The starting design was a 79-residue minibinder that laid its second and third helices against the strands and loops of an RNA-binding S4 domain-containing protein from Sphingorhabdus sp. All structures and binding outcomes described here were predicted by computation, and none was measured in an experiment.

Target sequence: MRIDKLLFFLRFAKSRTLAQVWAESGHIRVNSRRVEKASLSIAIGDVITLPKGDAVVTFKLMSMPVRRGPACEAGLCYQLMD

Starting binder sequence: QLVRRFNRLLFKEAKKLGVKSKIDIKMAAAEFKLVVREKGSKHSKAFEKEAQDIIDDFAKHDKKIGKAFEKAFKKAINQ

Modelled complex:
């Protein structure tokens, strides 16, 4: 799944357009490398690090979300690595 | 321990070098914590290589944060 769609489905971004802009901003990292394209394909087991407010969030993708559902549904798809 | 020591050194070196982005410093701290969690602690060749690769990736975007990371890493593993 594209990282921009993933961030939208997991509710880290409020829209697909904002997710795309954010992913191309150079502030998101996947498996300890900077993301350069919003089309980067994400697999189960990938580790994502991103800014959220004044904090940094790191998570591992455990399953693919099938839609942008409520926060509880999104939370089942990933594991925080704090 | 190693992660806490690195974080202290990273903040100190970043301030000395004039790194302006607090979020970049926090991102570097998060990546080092992840390396320690995934590769183990110092004295591993795999650990040192992964840390250096991450340092190089940060340096491509901002030389100051890459240098701060490198200095903090070298000091932290030599303690």
């Amino acid at each position: 799944m594209r990282i921009d769609k993933l961030l939208f489905f997991l509710r880290f971004a409020k829209s697909r357009t904002l997710a795309q802009v954010w992913a191309e901003s150079g502030h998101i990292r996947v498996n300890s490398r900077r993301v350069e394209k919003a089309s980067l394909s994400i697999a189960i087991g990938d580790v994502i690090t991103l800014p959220k407010g004044d904090a940094v969030v790191t998570f591992k993708l455990m399953s693919m979300p099938v839609r942008r559902g409520p926060a509880c549904e999104a939370g089942l798809c990933y594991q925080l690595m704090d | 321990q190693l992660v806490r020591r690195f974080n202290r050194l990273l903040f100190k070196e970043a301030k000395k070098l004039g790194v302006k982005s607090k979020i970049d410093i926090k991102m570097a701290a998060a990546e080092f914590k992840l390396v320690v969690r995934e590769k183990g602690s110092k004295h591993s060749k795999a650990f040192e290589k992964e840390a250096q690769d991450i340092i190089d990736d940060f340096a491509k975007h901002d030389k100051k944060i890459g240098k701060a990371f490198e200095k903090a890493f070298k000091k932290a593993i030599n303690q």

On the binder's helix 2, Met27 rested against the target's Arg29, Thr49, Leu50 and Val56, while binder Ile23 and Leu34 met target Pro51 and Val47. Binder Glu31, on helix 2, and Asp57, on helix 3, both formed salt bridges with target Arg29. Helix 3 also offered Glu50 and Asp53 to target Arg33. Every change below was made in the binder.

Round 1 changed Lys26 to Tyr, Met27 to Ile, Glu38 to Val and Asp57 to Glu. Besides the Met27 and Asp57 contacts just described, Lys26 had hydrogen-bonded to the backbone of target Asp54, and Glu38 had grazed target Met81. Computed binding went down sharply, and the variant could not be placed reliably on the target, leaving the cause unresolved.

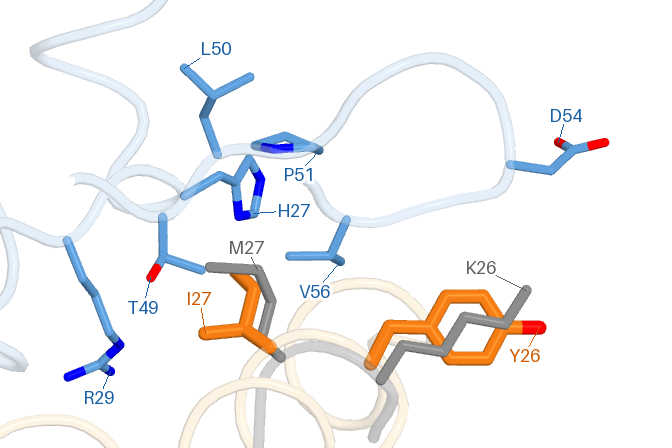
Met27 to Ile and Lys26 to Tyr near target Arg29, Asp54 and Val56, with old side chains gray, new ones orange and target residues blue. Throughout, dashed lines are the polar contacts of just the one model drawn; the discussion ignores those that don't recur across predictions.

Round 2 combined Gln1 to Ser, in a loop with no lasting target contact, and Met27 to Ile, facing target Arg29, Thr49, Leu50 and Val56. The variant scored above the start and became the best design so far. Ile27 lay against target His27 and Arg29, and new hydrogen bonds joined binder Asp24 to target His27 and binder His61 to target Arg34. Position 27 was the likelier cause, perhaps through a small shift that brought these polar groups together.

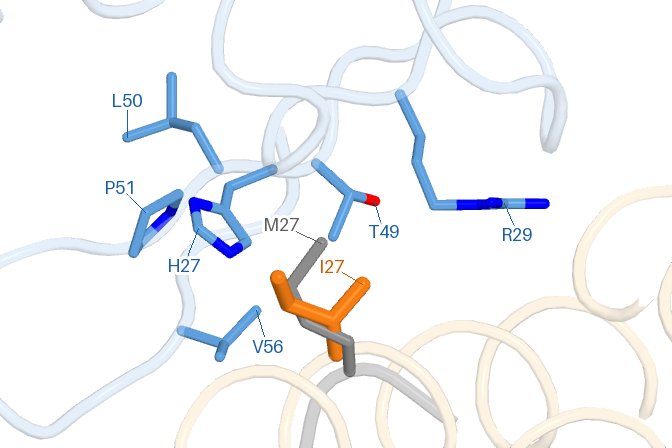
Met27 to Ile beside target His27, Arg29, Thr49 and Val56.

Round 3 changed Ile23 to Lys, Lys26 to Leu, Arg37 to Lys and Asp53 to Glu. The old residues had met, respectively, the target's Pro51, Asp54 backbone, Met81 and Arg33. A large predicted loss followed. Lys37 and Glu53 kept their partners and Lys23 reached target His27 as well as Pro51, but the Leu26 side chain could not donate a hydrogen bond. That missing bond, or a charge beside the nonpolar proline, may have been responsible.

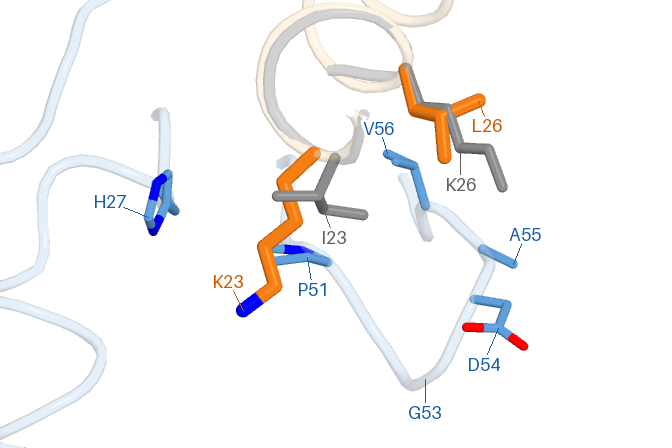
Ile23 to Lys and Lys26 to Leu near target His27, Pro51, Asp54 and Val56.

Round 4 brought Ile27 to Leu, Asp53 to Glu, Asp57 to Asn and Phe58 to Leu. Asp53 had paired with target Arg33, and the others had all touched target Arg29. This was a much poorer predicted binder, with no dependable placement. Each change was conservative, but together they probably disturbed the arginine's surroundings, not least because Asn lacks the charge for a salt bridge.

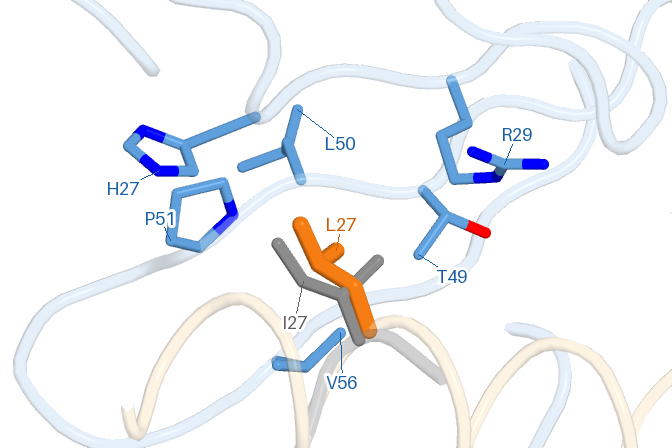
Ile27 to Leu near target His27 and Arg29, with the variant superimposed on the earlier design's pose.

In round 5 the changes were Ile27 to Met, Glu31 to Ala, Glu48 to Gln and Asp53 to Lys. On the target, Ile27 had touched His27 and Arg29, Glu31 had bonded to Arg29 and Ser32, and Asp53 had paired with Arg33; Glu48 had no regular partner. Computed binding fell steeply. Met27 spread over target Thr49, Leu50, Pro51 and Val56, but the salt bridges from positions 31 and 53 vanished, as did the hydrogen bond from binder Asp24. Removing acids opposite an arginine-rich surface plausibly outweighed the added packing.

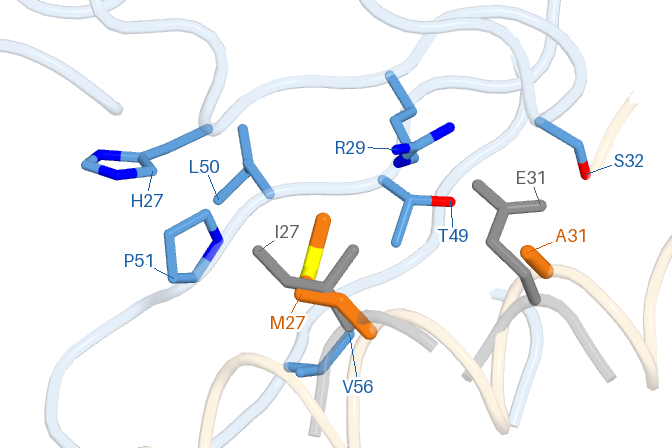
Ile27 to Met and Glu31 to Ala near target Arg29, Ser32, Thr49 and Val56.

Round 6 paired Ile27 to Met, opposite target His27 and Arg29, with Ile54 to Leu, opposite target Ser32. It scored far below the best design so far. Met27 regained its starting contacts, but Leu54 only brushed the target. Binder Asp57 lost its hold on target Arg33 and the Arg34 backbone, and binder Asp24 lost its hydrogen bond. Leucine's different branching may have unseated helix 3, although its effect was not isolated.

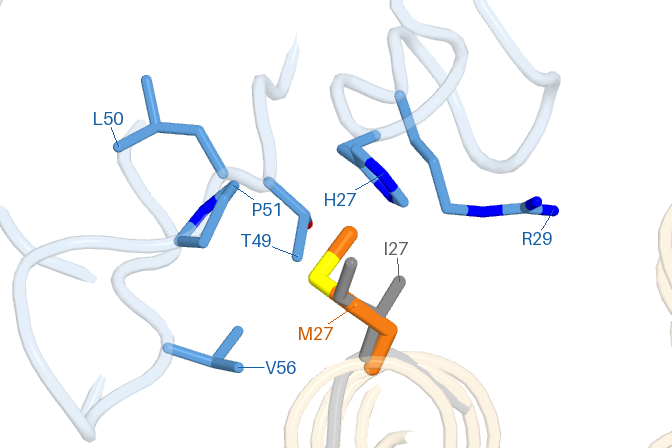
Ile27 to Met among target His27, Arg29, Thr49, Leu50 and Val56.

Round 7 changed Lys33 to Arg and His61 to Phe. Lys33 had made glancing contact with target Asp82, while His61 had leaned on target Arg34 and hydrogen-bonded to it. Computed binding went down. The new arginine formed a salt bridge with target Asp82, and Phe61 stayed against target Arg34 without the hydrogen bond. Salt bridges exposed to water often contribute little, so this one may not have repaid the lost bond.

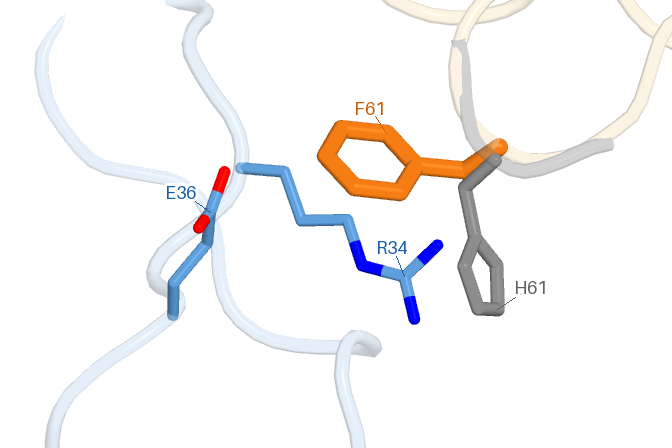
His61 to Phe near target Arg34 and Glu36.

Round 8 introduced Asp24 to Leu, Arg37 to Trp, Ile54 to Tyr and His61 to Gln, replacing residues that had contacted target His27, Met81, Ser32 and Arg34, respectively. The predicted loss was large, and no trustworthy complex emerged. Leucine could not reproduce the Asp24 hydrogen bond, and the new aromatic rings may have crowded the interface.

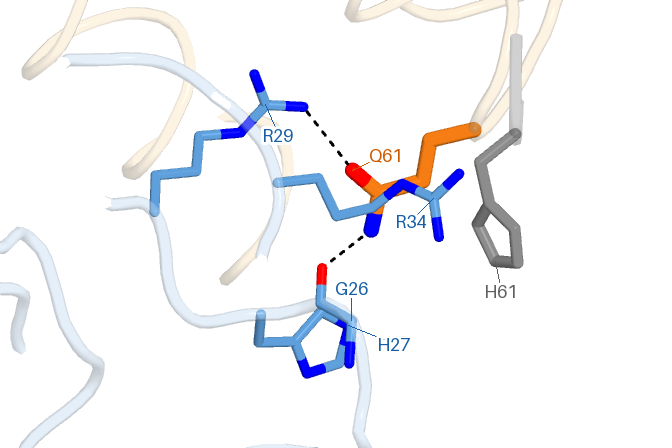
His61 to Gln near target Gly26, His27, Arg29 and Arg34.

Round 9 changed Ile27 to Met, His43 to Asp, Asp53 to Ala and His61 to Phe. Ile27 had met target His27 and Arg29, Asp53 had bridged to target Arg33, and His61 had bonded to target Arg34; His43 sat in a loop without a stable partner. Computed binding went up, and these changes joined Ser1 in the best design so far.

Met27 covered target Arg29, Thr49, Leu50, Pro51 and Val56, this time with the binder's Asp24 hydrogen bond intact. Phe61 reached target Gly26 and His27 as well as Arg34, a broader seat than in round 7. Ala53 hardly reached target Arg33, so that salt bridge was dispensable here. The wider packing probably helped, but no single change could take the credit.

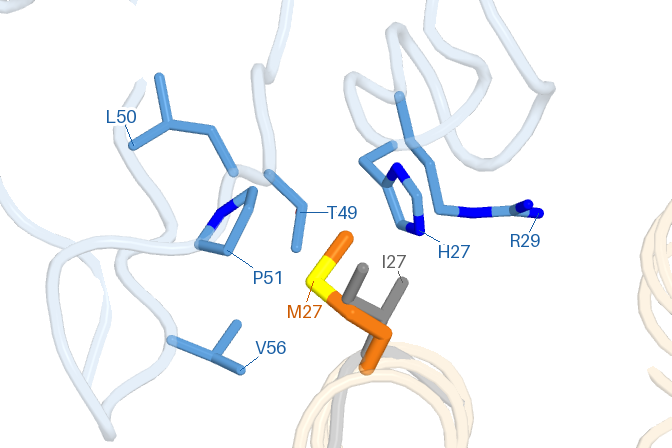
Ile27 to Met beside target Arg29, Thr49, Leu50, Pro51 and Val56.

Round 10 altered helix 2 with Ile23 to Leu, Asp24 to Lys, Lys26 to Trp and Met27 to Asn. These residues had engaged the target's Pro51, His27, Asp54 backbone and the patch around Leu50. The variant was a far poorer predicted binder, and its position was uncertain. A short, polar asparagine probably suited the patch badly, and the hydrogen bonds from positions 24 and 26 were also at risk.

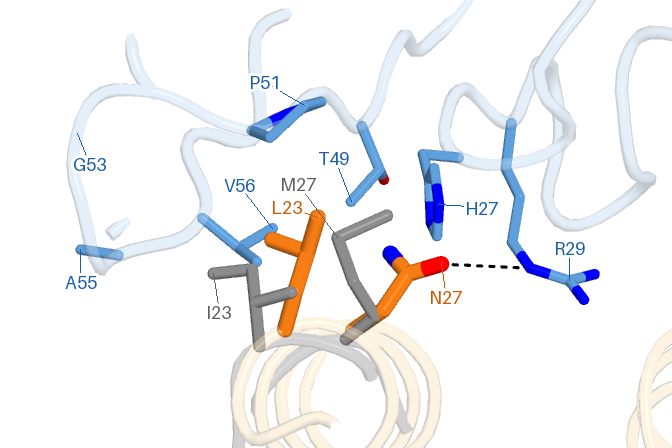
Met27 to Asn and Ile23 to Leu near target Arg29, Thr49, Pro51 and Val56.

Round 11 changed Ile23 to Lys, Glu31 to Thr, Ala53 to Lys and Ile54 to Val. On the target, Ile23 had touched Pro51, Glu31 had bonded to Arg29 and Ser32, Ala53 had grazed Arg33, and Ile54 had rested on Ser32. Computed binding dropped a long way. Lys23 still met the proline, but Thr31 made neither of the glutamate's bonds, and Val54 only skimmed the serine. Binder Asp24 and Glu50 lost their bonds too, suggesting that a more positive face matched this surface poorly.

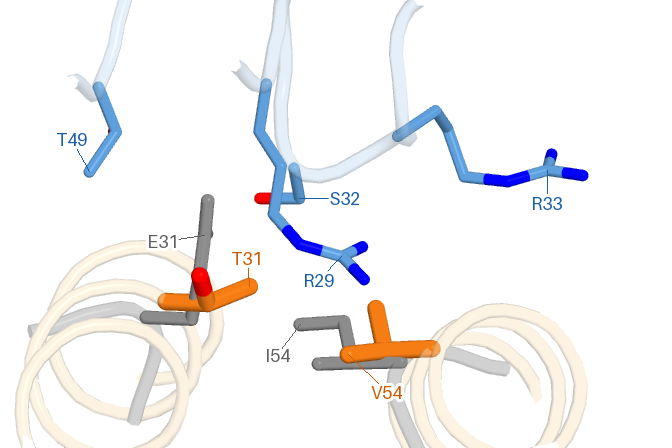
Glu31 to Thr and Ile54 to Val near target Arg29, Ser32, Arg33 and Thr49.

Round 12 tested Ile23 to His and Ile54 to Val, at the contacts with target Pro51 and Ser32. It scored far below the best design so far. His23 remained on the proline, but Val54 made only faint contacts, and binder Asp24, Met27 and Phe61 lost target His27, Pro51 and Gly26, respectively. One or both isoleucines apparently helped seat the wider interface.

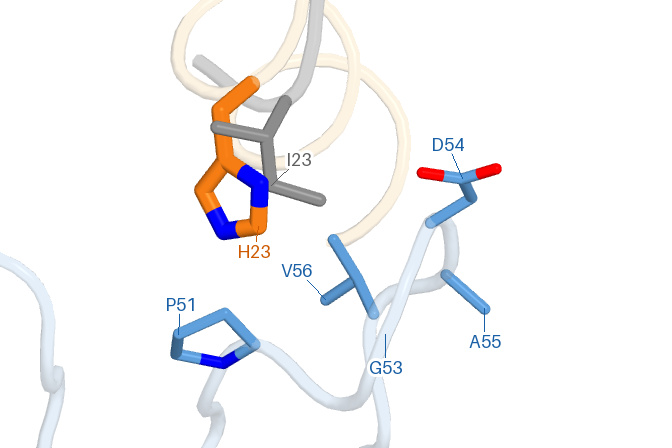
Ile23 to His beside target Pro51 and Gly53 through Val56.

In round 13 the changes were Asp24 to Glu, Met27 to Ile, Glu31 to Asp and Lys33 to Gln. Their target partners had been His27, the Leu50 patch, Arg29 with Ser32, and, marginally, Asp82. The result was a large predicted loss without a reliable arrangement. Since Ile27 had been tolerated in round 2, the altered reach of the acids was a reasonable suspect, even though both kept their charge.

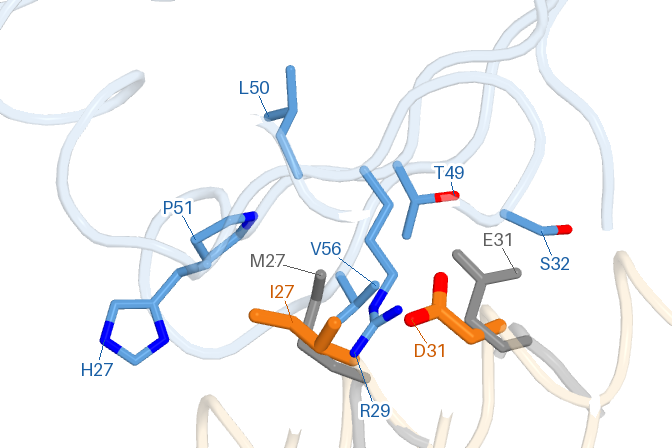
Met27 to Ile and Glu31 to Asp near target His27, Arg29, Ser32 and Thr49.

Round 14 changed Glu38 to Phe and Ile54 to Tyr. Glu38 had just reached target Met81, and Ile54 had sat against target Ser32. Computed binding went down heavily, with no clear docking position. Tyr54 had also appeared in round 8 and may have been too bulky, although it was never tried alone.

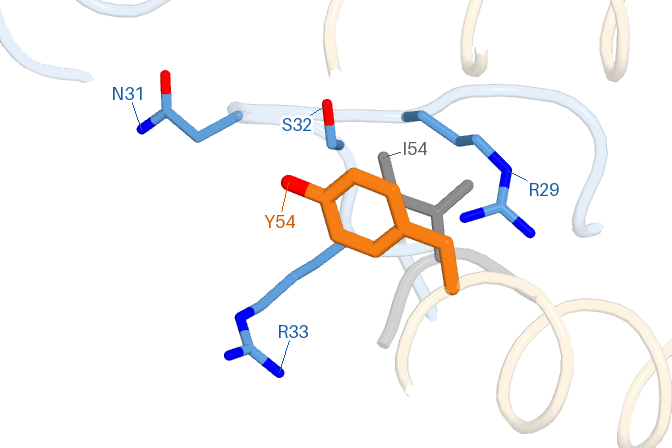
Ile54 to Tyr near target Arg29, Asn31, Ser32 and Arg33.

Round 15 combined Asp24 to Tyr, Lys26 to Tyr, Ala30 to Thr and Phe58 to Glu, at contacts with the target's His27, Asp54 backbone, Val56 and Arg29. The variant was a much poorer predicted binder. Its placement was too uncertain for contacts to explain the loss, though extra bulk along helix 2 was one possibility.

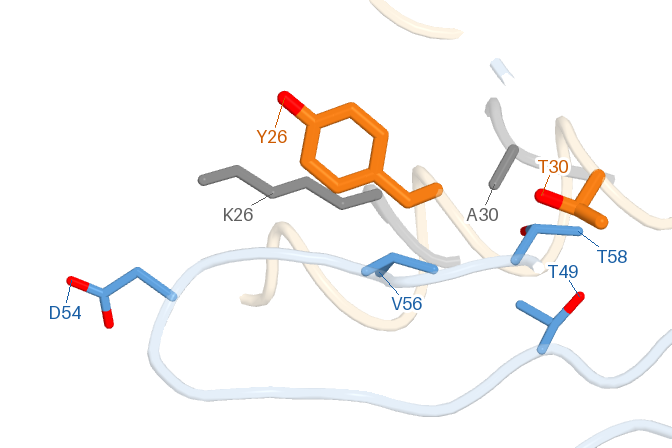
Lys26 to Tyr and Ala30 to Thr near target Thr49, Asp54, Val56 and Thr58.

Round 16 changed Ala30 to Gly, Arg37 to Tyr, Asp57 to Glu and Phe61 to Ile. Ala30 had touched target Val56, and Arg37 had held target Met81 and the Asp82 backbone. Asp57 had engaged target Arg29, Arg33 and Arg34, while Phe61 had covered target Gly26, His27 and Arg34. A large predicted loss resulted, with no settled binding mode. As in round 1, the longer Glu57 may have misplaced its charge, and glycine may also have loosened helix 2.

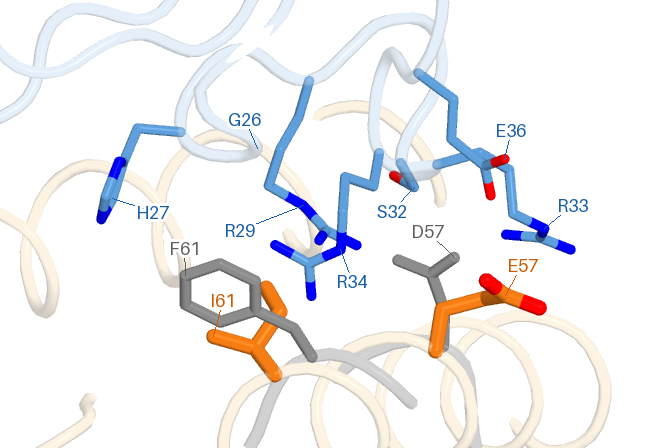
Phe61 to Ile and Asp57 to Glu near target His27, Arg29, Arg33 and Arg34, with the variant superimposed on the earlier design's pose.

Round 17 brought Lys26 to Leu, Met27 to Phe, Glu31 to Gln and Phe61 to Lys. The old residues had met the target's Asp54 backbone, the Leu50 patch, Arg29 with Ser32, and the surface of Gly26, His27 and Arg34. The variant scored far below the best design so far. Phe27 kept methionine's partners, and Gln31 hydrogen-bonded to target Ser32 and Thr49 but made no salt bridge. Leu26 traded its hydrogen bond for contact with target Val56, Lys61 retained only target Arg34, and binder Asp24 lost its bond. The new contacts apparently could not replace the old.

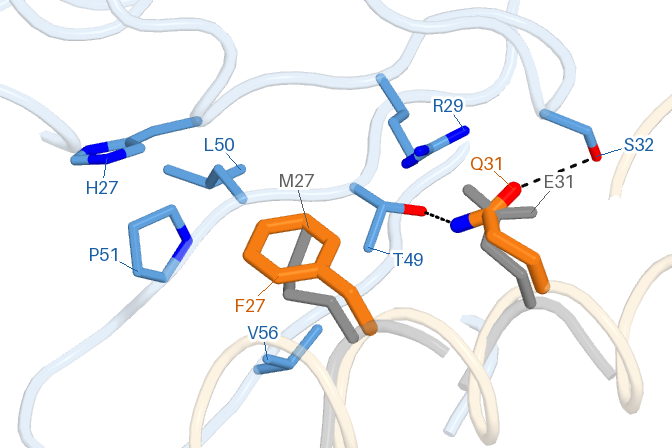
Met27 to Phe and Glu31 to Gln near target Arg29, Ser32, Thr49 and Val56.

Round 18 changed Ile23 to Tyr and Asp57 to Trp. Ile23 had lain on target Pro51, and Asp57 had bonded to target Arg29 and the Arg34 backbone. Computed binding fell sharply, and the complex was poorly defined. A bulky, uncharged tryptophan was unlikely to serve in the aspartate's place, though Tyr23 may have contributed.

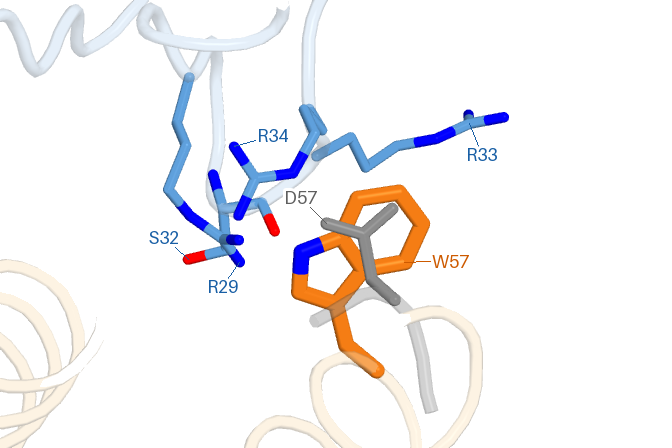
Asp57 to Trp near target Arg29, Ser32, Arg33 and Arg34.

The best design overall came from round 9. It had a confidently modelled interface and was a far better predicted binder than the start, from which it differed by Gln1 to Ser, His43 to Asp, Asp53 to Ala and His61 to Phe.

Final binder sequence: SLVRRFNRLLFKEAKKLGVKSKIDIKMAAAEFKLVVREKGSKDSKAFEKEAQAIIDDFAKFDKKIGKAFEKAFKKAINQ

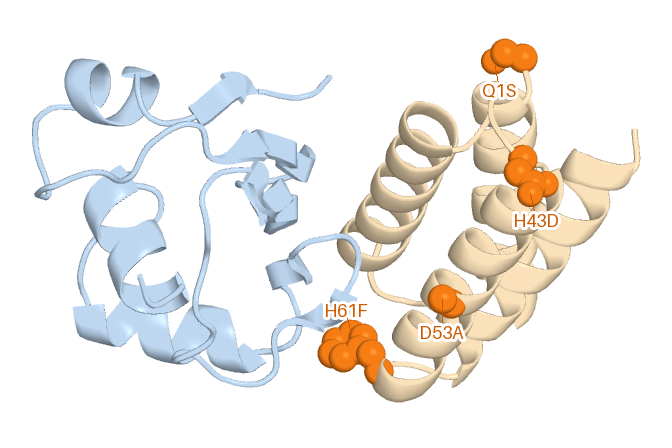
The whole final complex, with the target pale blue, the binder pale orange and side chains that differ from the start as orange spheres.

Because changes always came in groups, the preferences of individual positions remained inferences. The predictions favored a binder that surrounded target Arg29 with the acids Glu31 and Asp57 and the ring of Phe58. They also favored hydrogen bonds from binder Asp24 to target His27 and from binder Lys26 to the target's Asp54 backbone. Packing relied on Met or Ile at binder position 27, Ile at 23 and 54, and a small Ala at 30, while Phe at 61 accompanied a predicted gain only when it also reached target Gly26 and His27. Binder Leu34, Arg37 and Glu50 completed the interface, whereas the acid at 53 could be spared.

The predictions argued against neutralizing or resizing the acids at 31 and 57, reshaping Ile54, placing charged or aromatic residues at 23, and exchanging the hydrogen-bonding residues at 24 and 26 for bulky, more hydrophobic ones.